Designing a minibinder against a Terrabacteria acetyltransferase

Target acetyltransferase sequence: MSPQIVTTLEGLTPAQLGGFFEGWPTPPSPETLHRMLCGSYRIALAMENEQVVGFAQAISDGVLTAFIPSLEVRPEWRGQGLGSRLMDTLLDQLAHLYAVDLCCDDNLIPFYERLGMQRGNAMVRRNYARQSGAR

Starting sequence of the 86-residue minibinder: SREAEFAELIRRLNEARNLEEFVEVLRQILQKYPPFGHFPVLDILGGFTEEELEELFQIFKRAGPRSVDEVERVLKEYIKKVRERR

Predicted starting complex, target first:
Amino acid sequence: MSPQIVTTLEGLTPAQLGGFFEGWPTPPSPETLHRMLCGSYRIALAMENEQVVGFAQAISDGVLTAFIPSLEVRPEWRGQGLGSRLMDTLLDQLAHLYAVDLCCDDNLIPFYERLGMQRGNAMVRRNYARQSGAR
Amino acid sequence: SREAEFAELIRRLNEARNLEEFVEVLRQILQKYPPFGHFPVLDILGGFTEEELEELFQIFKRAGPRSVDEVERVLKEYIKKVRERR
């Protein structure tokens, strides 16, 4: 049975958001991830057995442009099309906006191109002391 | 070929002569063989301090990994160590 995708945080607690940001030396906590999702313009969450097993988020002015800072799928759910389903759900919610942008490594360019996105150039700035987003 | 490309990257990793070369080769391995889902390698490797990258470099020199799976294991173990320290 495939995970269900929802677009709301209603009833969701930090305890349901563990296990993301694998590989980050100083990852956001589940509490911080919950705050990130609450602050998002639009979200898509993949739910399985009351746990979030994947998510995508967009931030936006609600008028012209959105940026997608995160798409993540738990390791046990990768390679099954869940990332595409999350992105389809998220992008459908952004169809009224002129621009939807993100950054990715080269290996993901074909994935995003299949979703109708076009390769471009980005400028990135990281303050690594703030990687966790803790207050 | 993919097999030849991975073998060459592993060899370059083990033969890295300085931190800059080590980090660049590790970046290429992680970009081509992404063990951590959809996050940019920038958020992984950039999240370490220079001291931590030097420590990681010495750990890799001693480990001498021979496969991408071994690279991943060494890196994951180090990430756990850094998280516990912080």
């Amino acid at each position: 049975m495939s995970p269900q995708i929802v677009t709301t945080l209603e009833g969701l607690t930090p305890a349901q958001l563990g296990g993301f940001f694998e590989g980050w030396p100083t990852p956001p906590s589940p509490e911080t991830l919950h705050r990130m999702l609450c602050g998002s313009y639009r979200i898509a969450l993949a739910m399985e057995n009351e746990q979030v097993v994947g998510f995508a988020q967009a931030i936006s002015d609600g008028v012209l442009t959105a940026f997608i800072p995160s798409l993540e799928v738990r390791p046990e759910w990768r390679g099954q099309g869940l990332g595409s389903r999350l992105m389809d759900t998220l992008l459908d919610q952004l169809a009224h906006l002129y621009a939807v942008d993100l950054c990715c490594d080269d290996n993901l360019i074909p994935f995003y191109e299949r979703l109708g996105m076009q390769r471009g150039n980005a400028m990135v700035r990281r303050n690594y002391a703030r990687q966790s987003g803790a207050r | 070929s993919r097999e030849a490309e991975f073998a060459e990257l592993i060899r370059r990793l083990n033969e890295a002569r300085n931190l800059e070369e080590f980090v660049e080769v590790l970046r290429q391995i992680l970009q081509k063989y992404p063990p951590f889902g959809h996050f940019p390698v920038l958020d992984i490797l950039g999240g370490f301090t220079e001291e931590e990258l030097e420590e990681l470099f010495q750990i890799f020199k001693r480990a001498g990994p021979r496969s991408v799976d071994e690279v991943e294991r060494v890196l994951k173990e180090y990430i756990k160590k850094v998280r516990e320290r912080r």

The site on the target includes a loop from F21 to P27, strand residues L71 to V73, a stretch from C103 to L108 that passes from loop into helix, and loop residues V124, R126, Y128 and Q131. All structures and binding effects described here are computed predictions rather than measurements. Each step mutates the incumbent, the best binder so far, and is compared with it.

Q: What do G37K and F39N together do to predicted binding?

A: They weaken it greatly. In the incumbent, binder loop residue G37 grazes target R78, while F39 rests against target F21, W24 and E72. The variant has no reliable placement on the target. Losing a ring beside the target's aromatic residues could matter, as could stiffening a glycine position and putting a positive charge near R78. The pair is discarded.

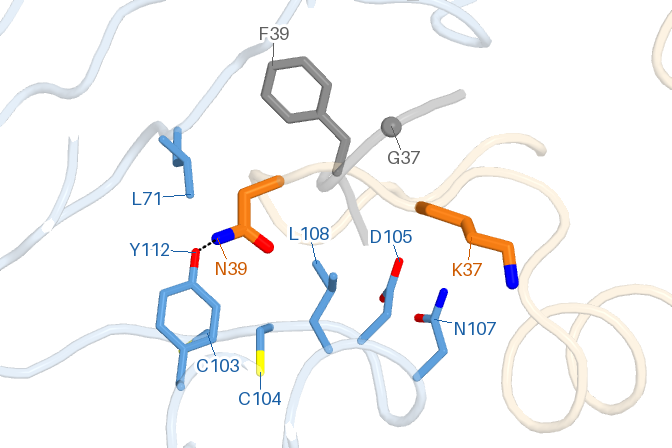
F39N and G37K near target L71, C103 to D105, N107, L108 and Y112, with old side chains gray, new ones orange and target residues blue. In every panel, a dashed line is a polar contact in that particular model; a bond that most other predictions lack is treated as absent in the text.

Q: How do F36S and G46E affect the predicted thermodynamic favourability of binding?

A: It falls sharply. Binder F36, in a loop, covers target E22 and G23, and G46 in helix 3 lightly brushes target Y128. Again the variant cannot be placed with confidence. Serine may leave the target loop uncovered, or glutamate may crowd Y128. Neither mutation is kept.

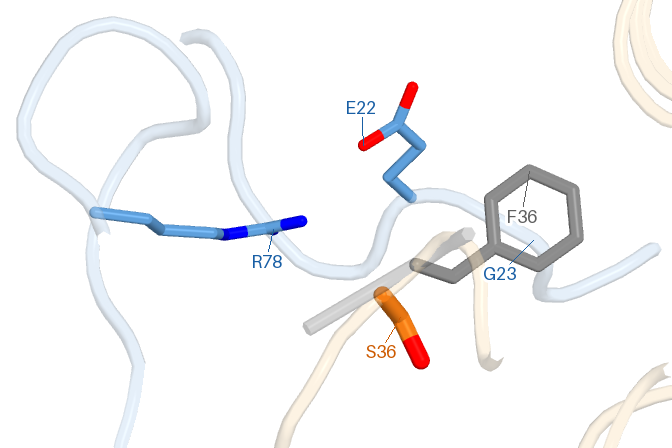
F36S with target E22, G23 and R78.

Q: Are P40R and V41A predicted to improve binding, or are they a liability?

A: They improve it. Binder loop residue P40 has only marginal contact with target D105, whereas R40 lies along target C103, C104 and D105 and forms a salt bridge with D105. In helix 3, A41 keeps the backbone hydrogen bond that V41 makes to D105. The new charge pair plausibly outweighs repulsion from nearby target R126, although the smaller residue at 41 may also contribute. Both mutations enter the incumbent.

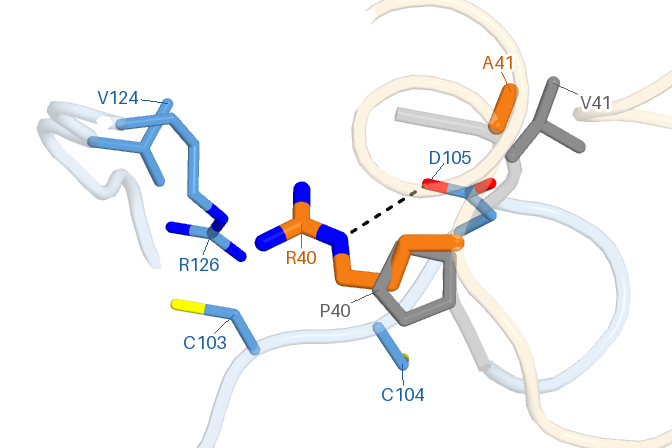
P40R and V41A with target C103 to D105, V124 and R126.

Q: What is F48I expected to do to binding?

A: It weakens binding substantially. This binder loop position touches target P25 with either side chain, and binder I79 and R83 also gain contact with P25, so the contacts alone do not explain the drop. A flat aromatic face may suit the proline ring better than a branched chain does. F48 stays.

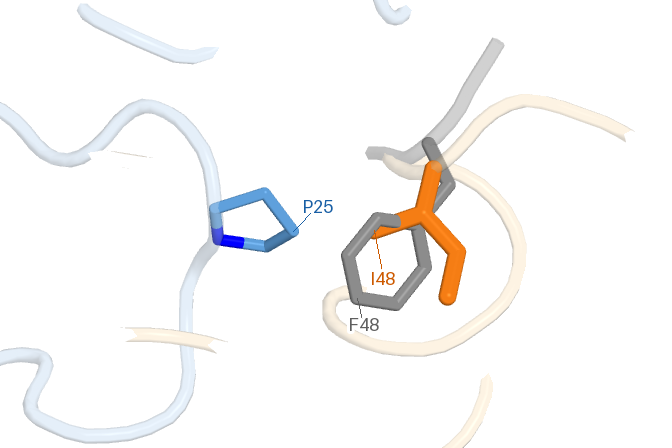
F48I with target P25.

Q: How does the computed favourability of binding respond to L30N and H38F?

A: It goes down steeply. Binder position 30, in helix 2, skims target D105 before and after. In the binder loop, H38 contacts target L71, and F38 adds target V73, L108 and F111. That broader contact does not account for a loss. Asparagine, a poor helix former, may unsettle the binder itself, but this step cannot separate the mutations. Both are dropped.

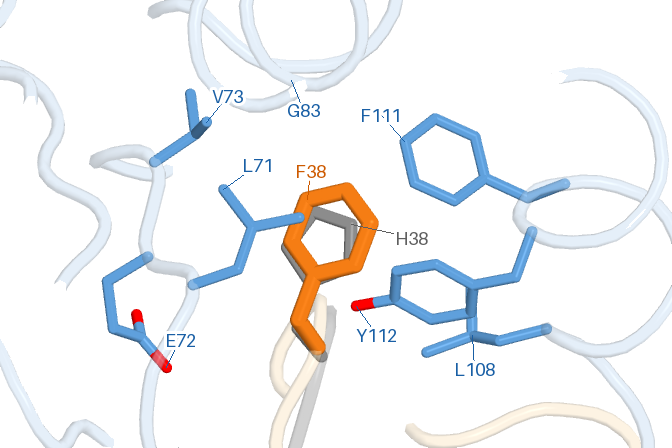
H38F with target L71 to V73, L108, F111 and Y112.

Q: In the model, does R83M help binding or hurt it?

A: It is a major liability. From helix 5, binder R83 hydrogen-bonds to the backbone of target F21, E22 and W24 and leans against P27. Methionine keeps only the P27 contact. It is long and flexible, but its side chain cannot donate hydrogen bonds to backbone carbonyls, which probably matters here. The incumbent keeps R83.

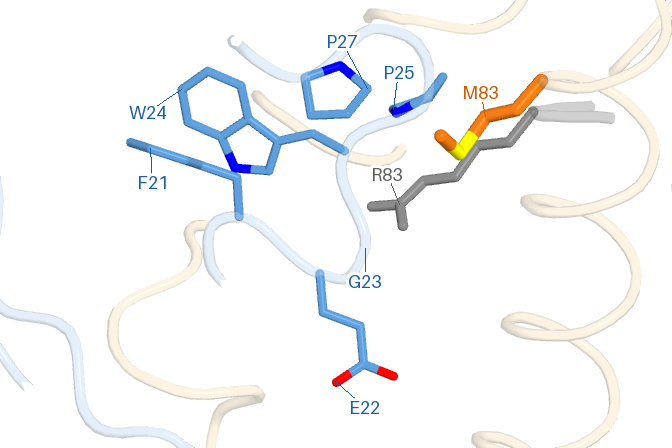
R83M with target F21 to P25 and P27.

Q: What do R40S and A41V do to modelled binding?

A: They weaken it. Binder S40 hydrogen-bonds to target D105 but gives up arginine's salt bridge and its reach along C103 and C104. Restoring valine at 41 preserves the backbone bond to D105. Elsewhere, binder Q31 no longer rests against target D105, nor binder L42 against target R126. The result fits a useful role for arginine, though both positions again change together. R40 and A41 remain.

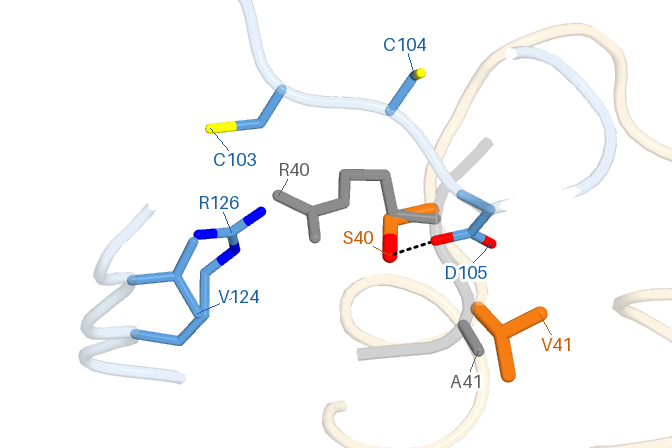
R40S and A41V with target C103 to D105, V124 and R126.

Q: How is the predicted favourability of binding affected by R83I?

A: It goes down. Binder I83 touches target P25 as well as P27, but arginine's hydrogen bonds to the backbone of target F21, E22 and W24 vanish. As with methionine, nonpolar contact appears unable to replace them. The mutation is set aside.

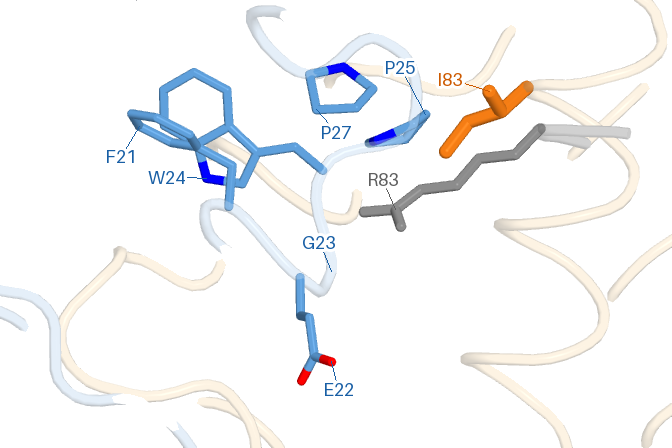
R83I with target F21 to P25 and P27.

Q: Is D43Q expected to be an improvement or a liability for binding?

A: It is a serious liability. Binder D43, in helix 3, sits against target W24, makes a backbone hydrogen bond to Q131 and forms a salt bridge with R126. Neutral glutamine keeps the W24 and Q131 interactions and adds hydrogen bonding to Q131, but loses the salt bridge.

The binder's loop contacts change too: H38 gains target I68, P69 and Y112, while F36 loses target G23 and F39 loses target F21 and E72. The charge pair may therefore help seat the neighbouring loop. D43 is retained.

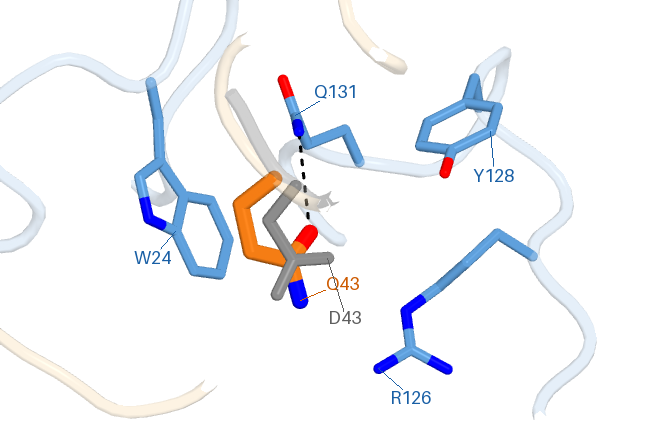
D43Q with target W24, R126, Y128 and Q131.

Q: What effect do Q31H and G47M have on computed binding?

A: They weaken it markedly. Binder Q31, in helix 2, lies against target D105, and its backbone hydrogen-bonds to that of D106 and N107. H31 merely touches D106. In helix 3, G47 has faint contact with target P25, Y128 and Q131, whereas M47 presses against these and W24 and makes a backbone hydrogen bond to Q131.

The binder shifts, with F39 moving from target F21 and E72 toward L71, V73 and F111, and R40 leaving target C103. Methionine may act as a wedge, or histidine may disrupt the attachment at 31. Neither is carried forward.

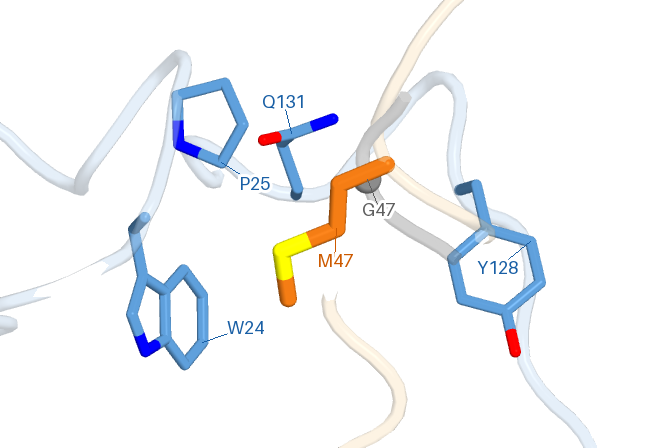
G47M with target W24, P25, Y128 and Q131.

Q: What happens to the predicted thermodynamic favourability of binding with F48G?

A: It drops a long way. Without a side chain, binder position 48 hardly reaches target P25. Binder I79 and V82 gain contact with that proline, and I79 with target W24, but apparently without compensating. Together with F48I, this suggests that the phenyl ring itself matters. The incumbent is unchanged.

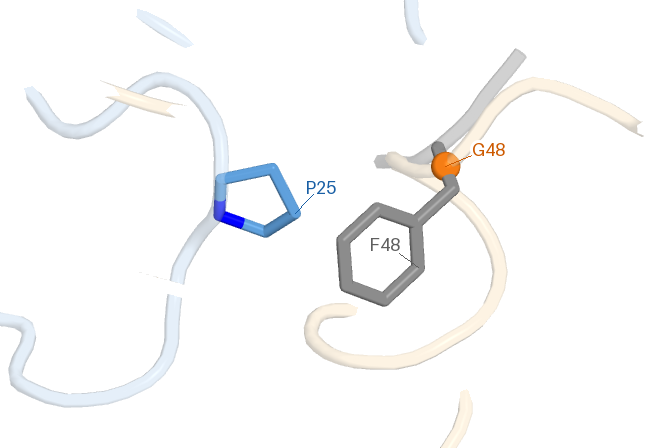
F48G with target P25.

Q: Do P34G and L42I improve modelled binding, or are they a liability?

A: They improve it. Binder loop residue P34 rests on target N107, which glycine only grazes. In helix 3, I42 matches L42, contacting target V124 and R126 and making a backbone hydrogen bond to Y128. The contacts offer no clear explanation, though a freer loop or a better-fitting branch could help. Both mutations join the incumbent.

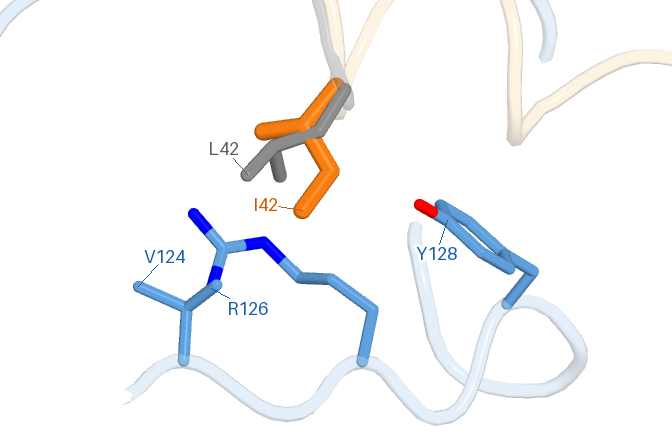
L42I with target V124, R126 and Y128.

Q: What are Q31I and H38F predicted to do to binding?

A: They weaken it severely. In the incumbent, binder Q31 engages target D105 to N107, and H38 touches target L71 and L108. The variant yields no trustworthy bound arrangement. Both substitutions at 31 accompany large losses, hinting that glutamine suits this polar patch, but neither is tested alone. The pair is rejected.

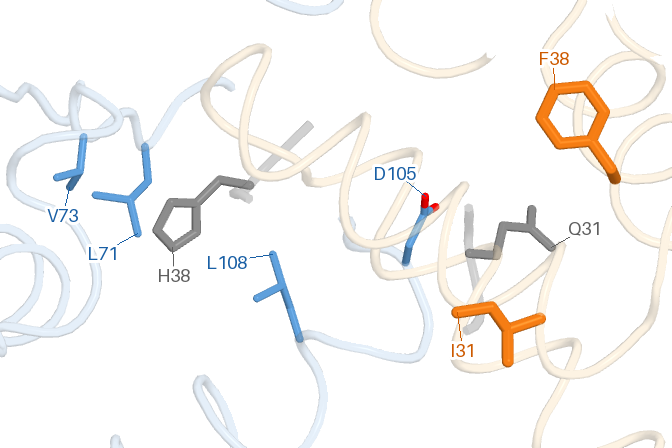
Q31I and H38F laid onto the incumbent's pose, with target L71, V73, D105 and L108.

Q: How does R83Y affect the computed favourability of binding?

A: It goes down. Binder Y83 keeps contact with target P27, but no longer lies against E22 or hydrogen-bonds to the backbone of F21, E22 and W24. Its hydroxyl seems a poor substitute for arginine's spread of donors. Methionine, isoleucine and tyrosine all lose these bonds, and R83 stays.

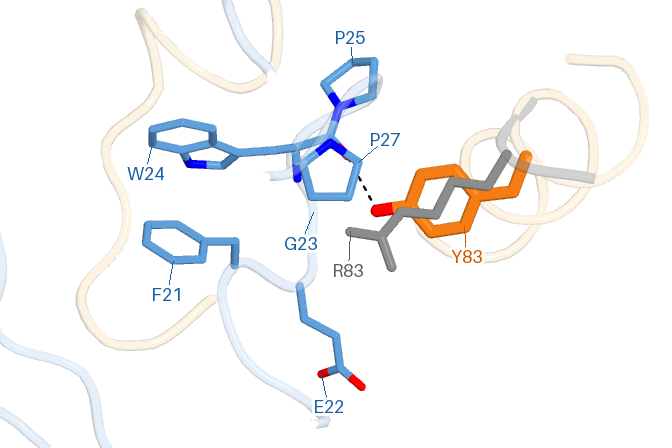
R83Y with target F21 to P25 and P27.

Q: Is F39H predicted to benefit binding, or to be a liability?

A: It benefits binding. Binder F39 lies against target F21, E22, G23 and E72. Histidine still fits against F21, E22 and E72, and adds hydrogen bonds to E72 and the G23 backbone. Binder R40 also gains contact with target C104. A ring with polar atoms seems well suited to this partly aromatic, partly acidic surface. The earlier asparagine is polar too, but lacks a ring and is confounded by G37K. H39 enters the incumbent.

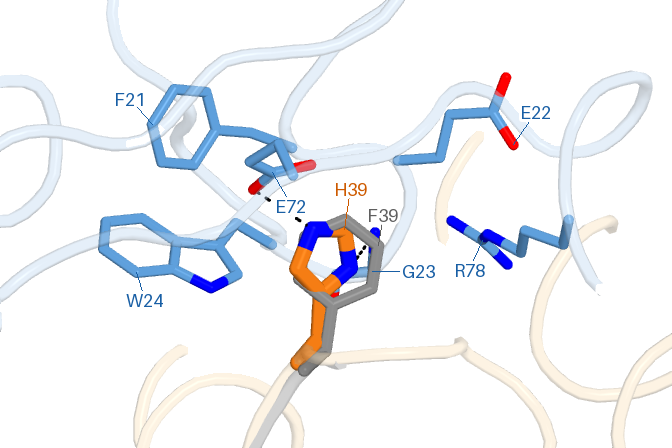
F39H with target F21 to W24, E72 and R78.

Q: What does H38F alone do to predicted binding?

A: Nothing notable; it holds steady. Binder H38 contacts target L71, E72 and L108. Phenylalanine trades E72 for V73 and F111, and binder F36 gains contact with target E22. Either ring appears acceptable in this largely nonpolar spot. That points toward L30N and Q31I as the sources of the earlier losses, although the surrounding sequences differ. H38 is kept.

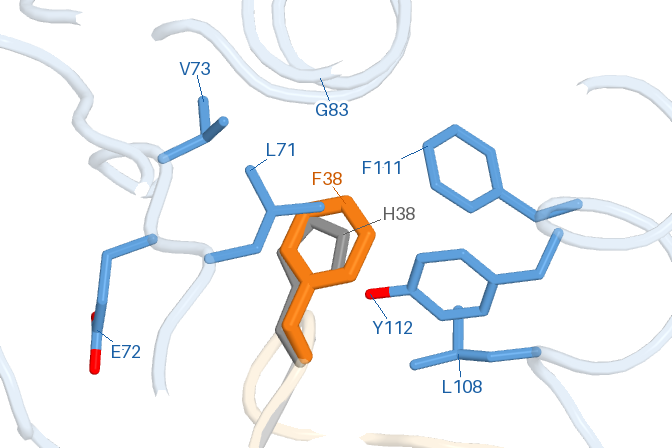
H38F with target L71 to V73, L108, F111 and Y112.

The best design overall carries P34G, F39H, P40R, V41A and L42I. It has a confidently modelled interface and is predicted to bind far better than the starting design.

Final binder sequence: SREAEFAELIRRLNEARNLEEFVEVLRQILQKYGPFGHHRAIDILGGFTEEELEELFQIFKRAGPRSVDEVERVLKEYIKKVRERR

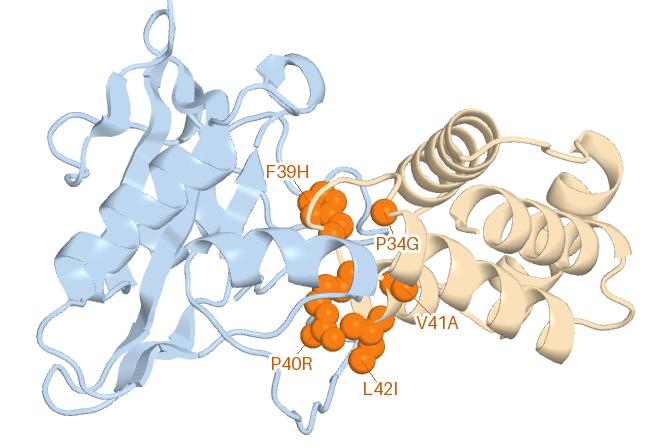
The final complex, with the target pale blue, the binder pale orange and side chains that differ from the start as orange spheres.

For this target, the predictions favor a binder that engages the F21 to P27 loop with both rings and hydrogen-bond donors. That means arginine at binder position 83 for the target backbone, phenylalanine at 48 against target P25, and histidine at 39 between target G23 and E72. They also favor complementary charges: aspartate at binder 43 for target R126 and, on evidence from paired mutations, arginine at 40 for target D105. Binder Q31, A41 and I42 supply backbone hydrogen bonds, F36 covers target G23, and position 38 accepts histidine or phenylalanine.

The predictions argue against neutralizing D43, removing the ring at 48 or replacing R83. Less certainly, they discourage changing binder L30, Q31 or F36, or adding bulk at binder glycines 37, 46 and 47. Extra contact alone is a poor guide here, since several variants touch new target residues yet are predicted to bind worse.